# Fitting a helical minibinder to a Spo0A surface

How does a small protein grip a surface where greasy and polar groups sit side by side? The site considered here, on a clostridial homolog of stage 0 sporulation protein A (Spo0A), mixes leucine, methionine and isoleucine with acids, an asparagine and a loop. A binder has to cover the hydrocarbon while giving the polar groups partners to replace the water it displaces.

Target: MKARILVIEDEMSINDLLCMNLEIAGYETVGYLDGNEAYEAIIQDHAFQCALVDIMLPGRDGYSLLPKLKQYEIPVIFLTAKGDIASKIKGLKDGAEDYIVKPFEMLEVMVRLEKVLERNGTVQEQIQIGDVIIDTASRTVTKLGMEIYLKPMEYNCLMVFAKNPNKALTRNQILQELWNEEFCGETRTVDAHVGRIRKKLGWQDKIKTIPRIGYRLEVDL

Starting binder, 65 residues: MSRSEEYRERLLRILEREKDEFGDDYEKIREAIRSGDAEAFEEFMSRYGFDANPFISLFRLLARM

Structure prediction before any mutation:
Amino acid sequence: MKARILVIEDEMSINDLLCMNLEIAGYETVGYLDGNEAYEAIIQDHAFQCALVDIMLPGRDGYSLLPKLKQYEIPVIFLTAKGDIASKIKGLKDGAEDYIVKPFEMLEVMVRLEKVLERNGTVQEQIQIGDVIIDTASRTVTKLGMEIYLKPMEYNCLMVFAKNPNKALTRNQILQELWNEEFCGETRTVDAHVGRIRKKLGWQDKIKTIPRIGYRLEVDL
Amino acid sequence: MSRSEEYRERLLRILEREKDEFGDDYEKIREAIRSGDAEAFEEFMSRYGFDANPFISLFRLLARM
Repeated sequence: MKARILVIEDEMSINDLLCMNLEIAGYETVGYLDGNEAYEAIIQDHAFQCALVDIMLPGRDGYSLLPKLKQYEIPVIFLTAKGDIASKIKGLKDGAEDYIVKPFEMLEVMVRLEKVLERNGTVQEQIQIGDVIIDTASRTVTKLGMEIYLKPMEYNCLMVFAKNPNKALTRNQILQELWNEEFCGETRTVDAHVGRIRKKLGWQDKIKTIPRIGYRLEVDL
Repeated sequence: MSRSEEYRERLLRILEREKDEFGDDYEKIREAIRSGDAEAFEEFMSRYGFDANPFISLFRLLARM
């Protein structure tokens, strides 16, 4: 399967050249010239293995895209101007994976991209928690070899816990991971989903209620 | 149209977009792309320093297709 690379760069010729170089190298690409356009688009399509993002974008700058890209677990390599050390430091502190200084050589782009994909390419395709196996590629859950049907939001809720084992999560933290940032007044939905997961998986003792905090999935080790 | 020919046409459109950057060399660069003359293309593009690297990289890839 081809890795899909998001390219956000306002100079059309550079954007085109980046996408073309990557496509010939075997990647699938989607390019955007405007930060606001990119922001709206990644809400609808976020199946990317990496994003190359220019910091200096019209409208919404590259830094403002970082929280949304992190929400979808898309690693970010920033493209930055020479001598813009403050932007570089800020990007790395805010969780960018790497940076490339403009003007750049495509070899550097390829090498840094490959390293990011290698570090993040060991996506765990199966997560085992006791007698339950989650196949993340097919979004299927089995218990003792028998498939257990979870509604889409129940599966997403399970994955929030599976990615945060032994960590106390507040209802708001869980809600934020499940839904966009519109979680006002909806914490009862988290309780309902946890209840359904507990029942369907037999996890009354695996997902603990932490009084006045939220929930914790308890796994061995 | 072959995949290589498609990318050459896209490269030509980018070159035309940047025509003013190349001045008198524009027509020579355009002809190098159309003829597949990688040596001539790189020689002309080398005059534009580091900013030309994405063009040079792309054409080298096309030559191997």

All structures and binding effects described here are computed, and none is measured.

Binder helix 1 runs along a target helix. Its R10 and R17 form salt bridges with target E23 and D16, while Y7 hydrogen-bonds to target E23 and E18 to target S13. Binder helix 4 lies against target L17, M20, N21 and I24 and reaches across to P103, E105 and M106. Each variant is made from the best design so far and compared with it.

## Contacts around target L17 and M106

Our model estimates that I14V/S57N boosts binding. On helix 1, valine covers target S13, D16 and L17 as isoleucine did, with one carbon fewer. On helix 4, asparagine keeps serine's hydrogen bond to target N21 and its contact with M106. Binder L61 loses touch with target N21. These contacts do not explain the gain, and neither mutation is tested alone. Both are carried forward.

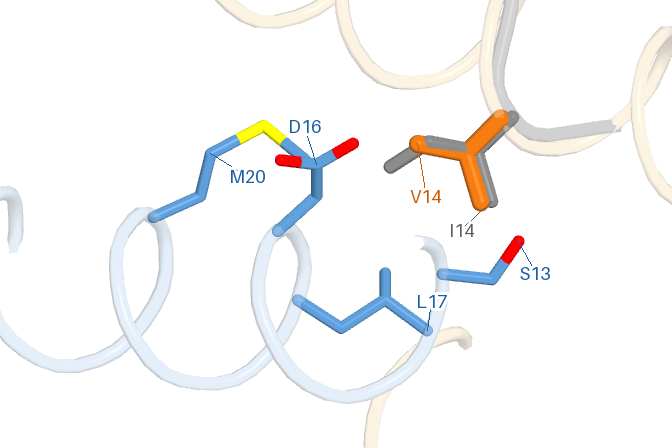
Binder mutation I14V beside target S13, D16, L17 and M20, with the old side chain in gray, the new one in orange and target residues in blue. Only one of the repeated predictions is pictured each time, with dashes for its possible hydrogen bonds; a bond that most other predictions lack is treated as absent in the text.

As a result of N53G, predicted affinity is lost. The asparagine on helix 4 rests against target E105 and hydrogen-bonds to the backbone of M106, whereas glycine only grazes F104 and E105. Binder F50 also comes away from target P103. The missing hydrogen bond is a likely cause, and glycine's flexibility may loosen the helix as well.

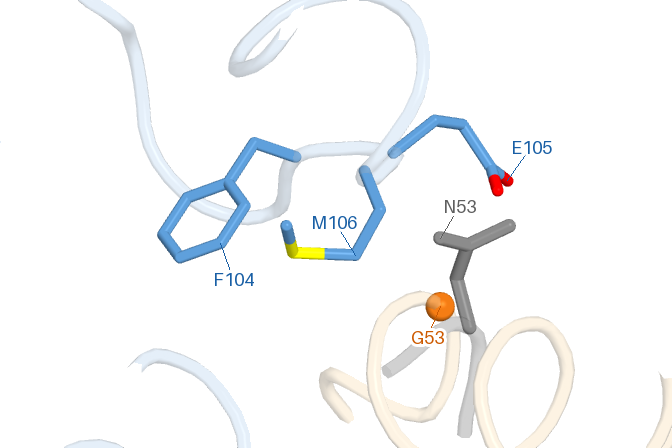
Binder mutation N53G near target F104, E105 and M106.

The F55V/L58F mutant looks like a large step backward in the model. Valine still touches target L17, but position 58 gives up M20 and a backbone hydrogen bond to N21, and its new ring settles among target I14, L17, L18, F104 and M106. The binder shifts, and its N53 loses both target partners. A new hydrophobic cluster apparently does not make up for the original arrangement.

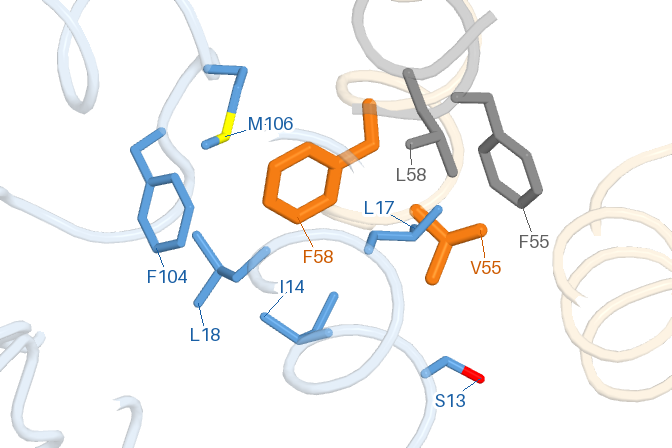
Binder mutations F55V/L58F with target S13, I14, L17, L18, F104 and M106, the old binder overlaid on the new pose.

## The target helix from S13 to I24

As for Y7F/L62Q, the binder ends up with much worse predicted binding. Binder Y7 normally lies against target M20, E23 and I24, and phenylalanine lacks the hydroxyl for its hydrogen bond to E23. At binder position 62, glutamine replaces a leucine that covers target I24 with a polar amide. Either could be costly, but the variant has no reliable pose in which to check.

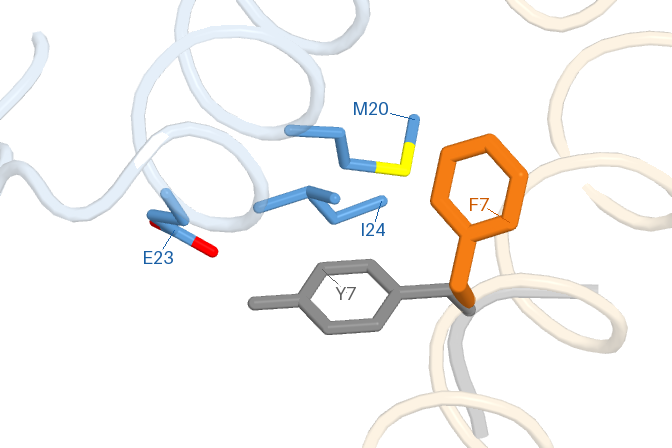
Binder mutation Y7F near target M20, E23 and I24, with the variant placed in the earlier design's pose.

The V14A/L58F variant, modelled with the target, seems a far weaker binder. Alanine offers less surface than valine to target S13, D16 and L17, and phenylalanine is bulkier than the leucine lying on target M20. The model cannot place this binder with confidence. Both variants containing L58F fare badly, which casts suspicion on the ring, although each carries a second mutation.

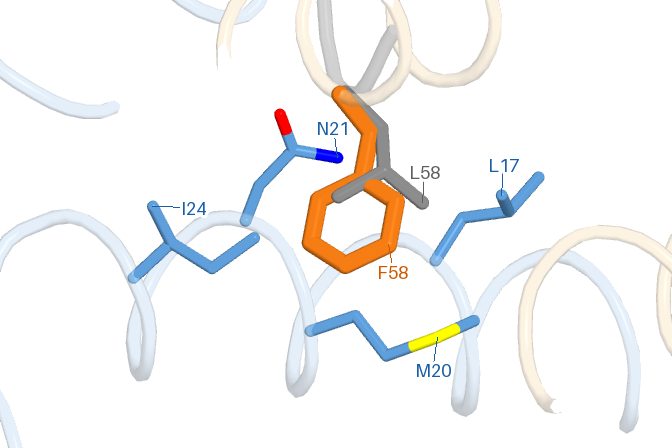
Binder mutation L58F near target L17, M20, N21 and I24, with the variant placed in the earlier design's pose.

The F55I variant is predicted to bind more weakly than the best design so far. Phenylalanine sits on target L17, but isoleucine meets target S13 and I14 instead. The binder moves, and its Y7 loses the hydrogen bond to target E23. Since both side chains are hydrophobic, shape probably matters here: a residue branched close to the backbone may be a poor substitute for a flat ring.

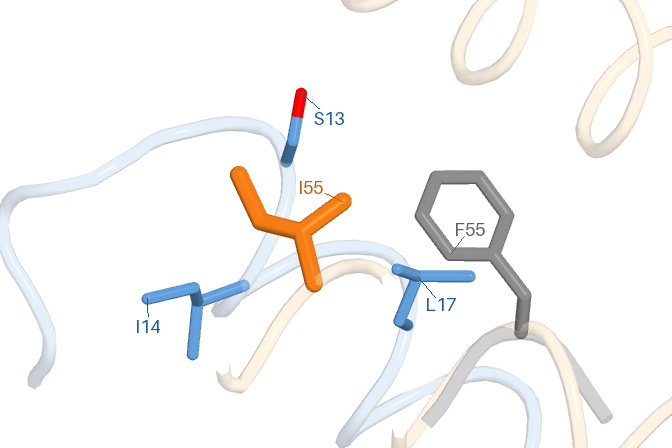
Binder mutation F55I with target S13, I14 and L17, the old binder overlaid on the new pose.

## The target loop and its neighboring helix

Our model estimates that F50K strengthens binding. Lysine on helix 4 touches target P103, as phenylalanine did, while binder R3 loses a hydrogen bond to the backbone of target E23. Lysine's hydrocarbon stem can lie against proline, and its charge may suit the nearby acidic E105, although no salt bridge is seen. K50 joins the best design so far.

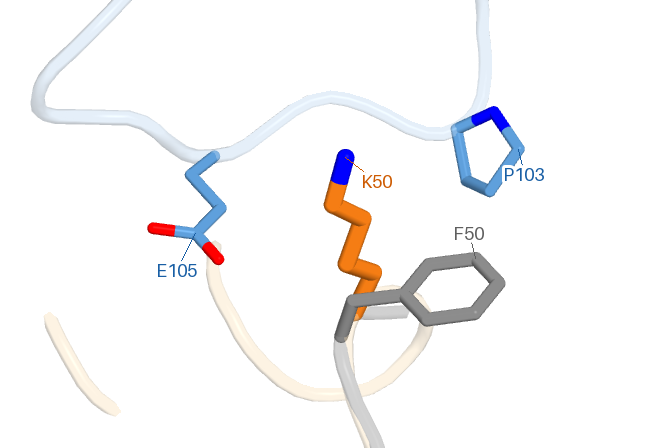
Binder mutation F50K with target P103 and E105, the old binder overlaid on the new pose.

With P54Q, much of the predicted affinity is lost. Binder P54 contacts target L17, and its backbone hydrogen-bonds to N21. Glutamine keeps L17 and reaches F104, but the bond to N21 disappears, and regaining binder R3's backbone bond to target E23 does not compensate. Proline's rigid, compact ring may hold this part of helix 4 in position, while glutamine brings an amide into nonpolar surroundings.

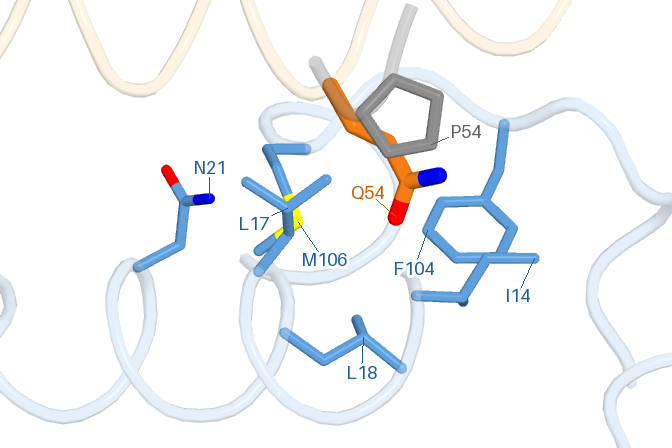
Binder mutation P54Q among target I14, L17, L18, N21, F104 and M106.

The V14N/E18Y mutant looks, by prediction, like a major setback. On helix 1, a polar asparagine replaces the valine that contacts target S13, D16 and L17, and a bulky tyrosine replaces the glutamate that hydrogen-bonds to S13. No dependable pose emerges, so poorer packing and a lost hydrogen bond remain possibilities that cannot be separated.

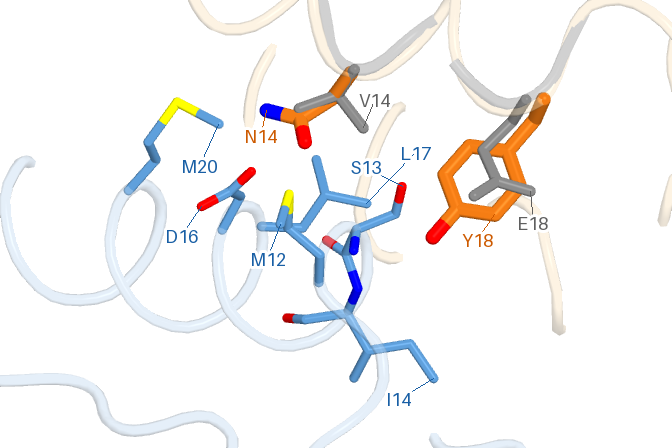
Binder mutations V14N/E18Y near target M12, S13, I14, D16, L17 and M20, with the variant placed in the earlier design's pose.

As for L61H, the binder is expected to bind far worse. Leucine on helix 4 covers target I24, whereas histidine hydrogen-bonds to N21 and touches M106. The pose shifts, separating binder K50 from target P103, binder N53 from target E105, and binder P54 from target L17. Histidine seems to favor an arrangement whose new hydrogen bonds are worth less than the contacts given up.

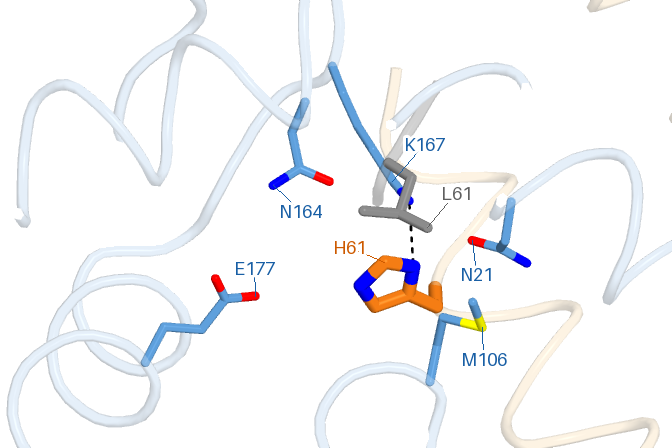
Binder mutation L61H with target N21 and M106 and the more distant N164, K167 and E177, the old binder overlaid on the new pose.

## Side chains facing target L17 and I24

The L11F variant, modelled in the complex, seems no different as a binder. Leucine on helix 1 only brushes target L17 and M20, and phenylalanine only brushes M20. Binder K50 gains contact with target F104, while binder L58 loses target N21. The larger side chain apparently finds little to do, and L11 stays.

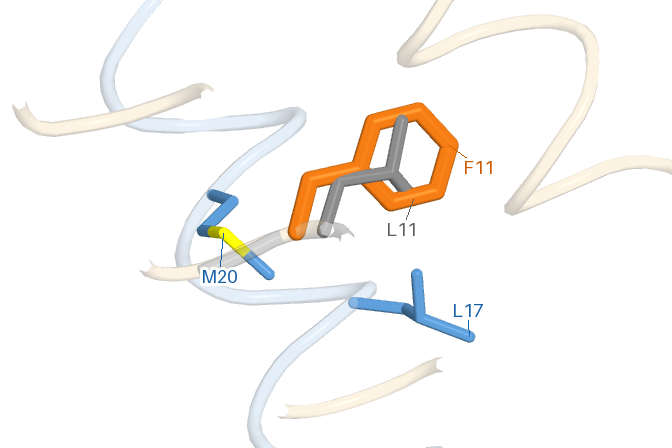
Binder mutation L11F near target L17 and M20.

The F55W/L61E variant is predicted to be a far stronger binder than the best design so far. Tryptophan keeps position 55 on target L17, glutamate keeps position 61 on target I24, and binder R3 recovers its hydrogen bond to the backbone of target E23. The broader ring may cover L17 better, and glutamate may rest its stem on I24 with its charge in water. The largely unchanged contacts do not show which mutation matters more. Both are kept.

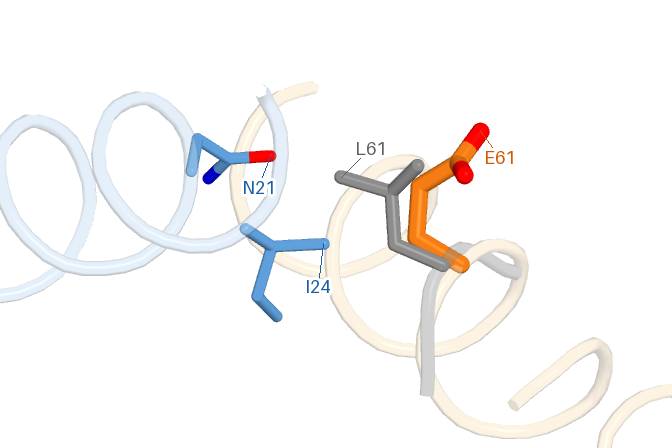
Binder mutation L61E beside target N21 and I24.

Our model estimates that L11F, made now alongside W55 and E61, diminishes binding. Where leucine skims target L17 and M20, the ring makes real contact with L17. Binder P54 gains target F104, but binder L58 loses target I24. The ring may compete with W55 for room around L17, which would explain why the same mutation is neutral beside the smaller F55.

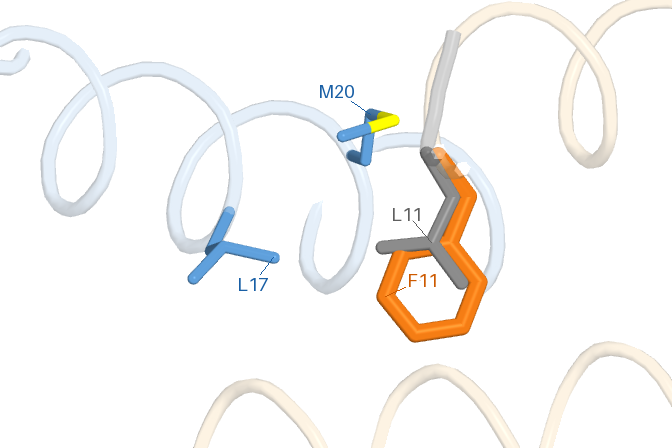
Binder mutation L11F near target L17 and M20, in the design containing W55 and E61.

As a result of N53G/W55M, predicted affinity falls sharply. Glycine again forfeits the hydrogen bond to the backbone of target M106 and scarcely reaches E105. Methionine still contacts target L17, though without a ring, and binder L58 loses target N21. N53G is already unfavorable alone, so methionine's share of the loss is uncertain.

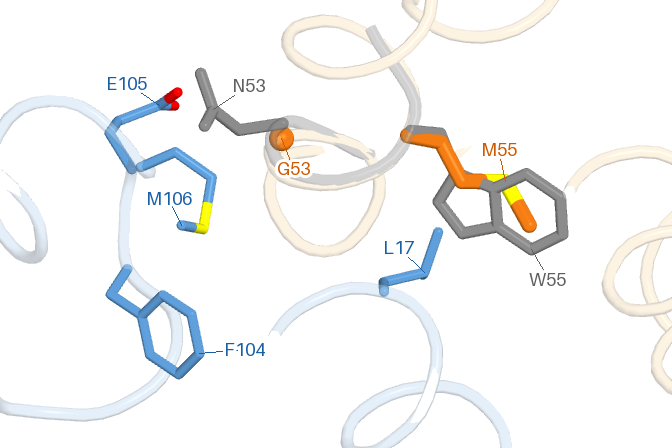
Binder mutations N53G/W55M with target L17, F104, E105 and M106.

The R3Q/W55F mutant looks much worse in the model. Glutamine on helix 1 loses arginine's bond to the backbone of target E23 and finds no lasting partner. Phenylalanine touches target S13 as well as L17, and the binder shifts, breaking the Y7 hydrogen bond to target E23 and the contacts of K50 and N53 with the target loop. F50K improves the prediction despite losing the same R3 bond, which hints that tryptophan matters here, but this pair cannot settle it.

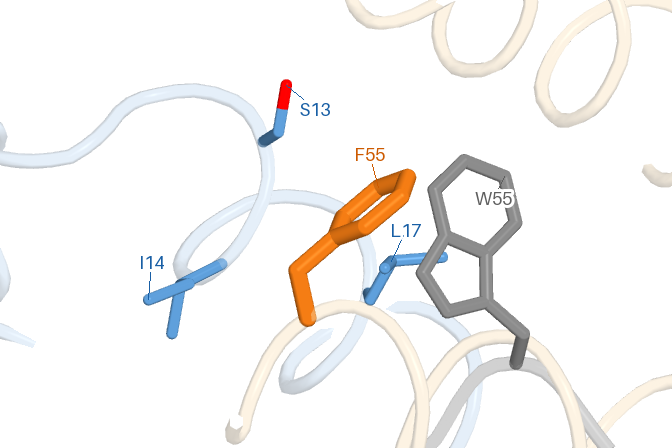
Binder mutation W55F with target S13, I14 and L17, the old binder overlaid on the new pose.

## What this surface asks of a binder

The best design overall carries I14V/F50K/F55W/S57N/L61E. It is predicted to bind far better than the starting binder, and its interface is modelled with confidence.

Final binder: MSRSEEYRERLLRVLEREKDEFGDDYEKIREAIRSGDAEAFEEFMSRYGKDANPWINLFRELARM

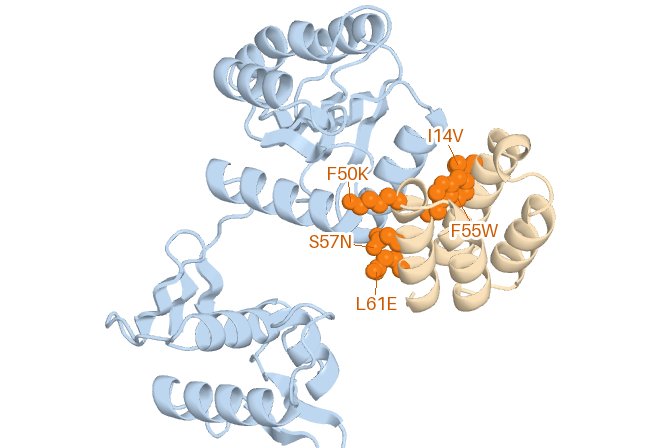
The final complex, with the target in pale blue, the binder in pale orange and side chains that differ from the start as orange spheres.

The predictions favor nonpolar cover for target L17, M20 and I24: proline at binder position 54, an aromatic ring at 55 (tryptophan in the best design), and leucines at 58 and 62. A valine at binder position 14 fits against target S13 and D16. The evidence at 14, 58 and 62 comes only from paired mutations.

Around this core, the favored design supplies polar partners. Binder Y7 and R10 engage target E23, binder R17 and E18 engage target D16 and S13, and binder N57 pairs with target N21. The arginines at 10 and 17 are never varied, so their importance is inferred from structure. The asparagine at binder position 53, bonded to the backbone of target M106, has direct support. At the edges, charged side chains with hydrocarbon stems are accommodated, with binder K50 on target P103 and E105 and binder E61 on target I24.

The predictions disfavor glycine at binder position 53, glutamine at 54, isoleucine at 55, histidine at 61, phenylalanine at 11 when W55 is present, and probably phenylalanine at 58. They also argue against new contacts that come at the price of the pose, since every variant that visibly shifts the binder is predicted to bind worse.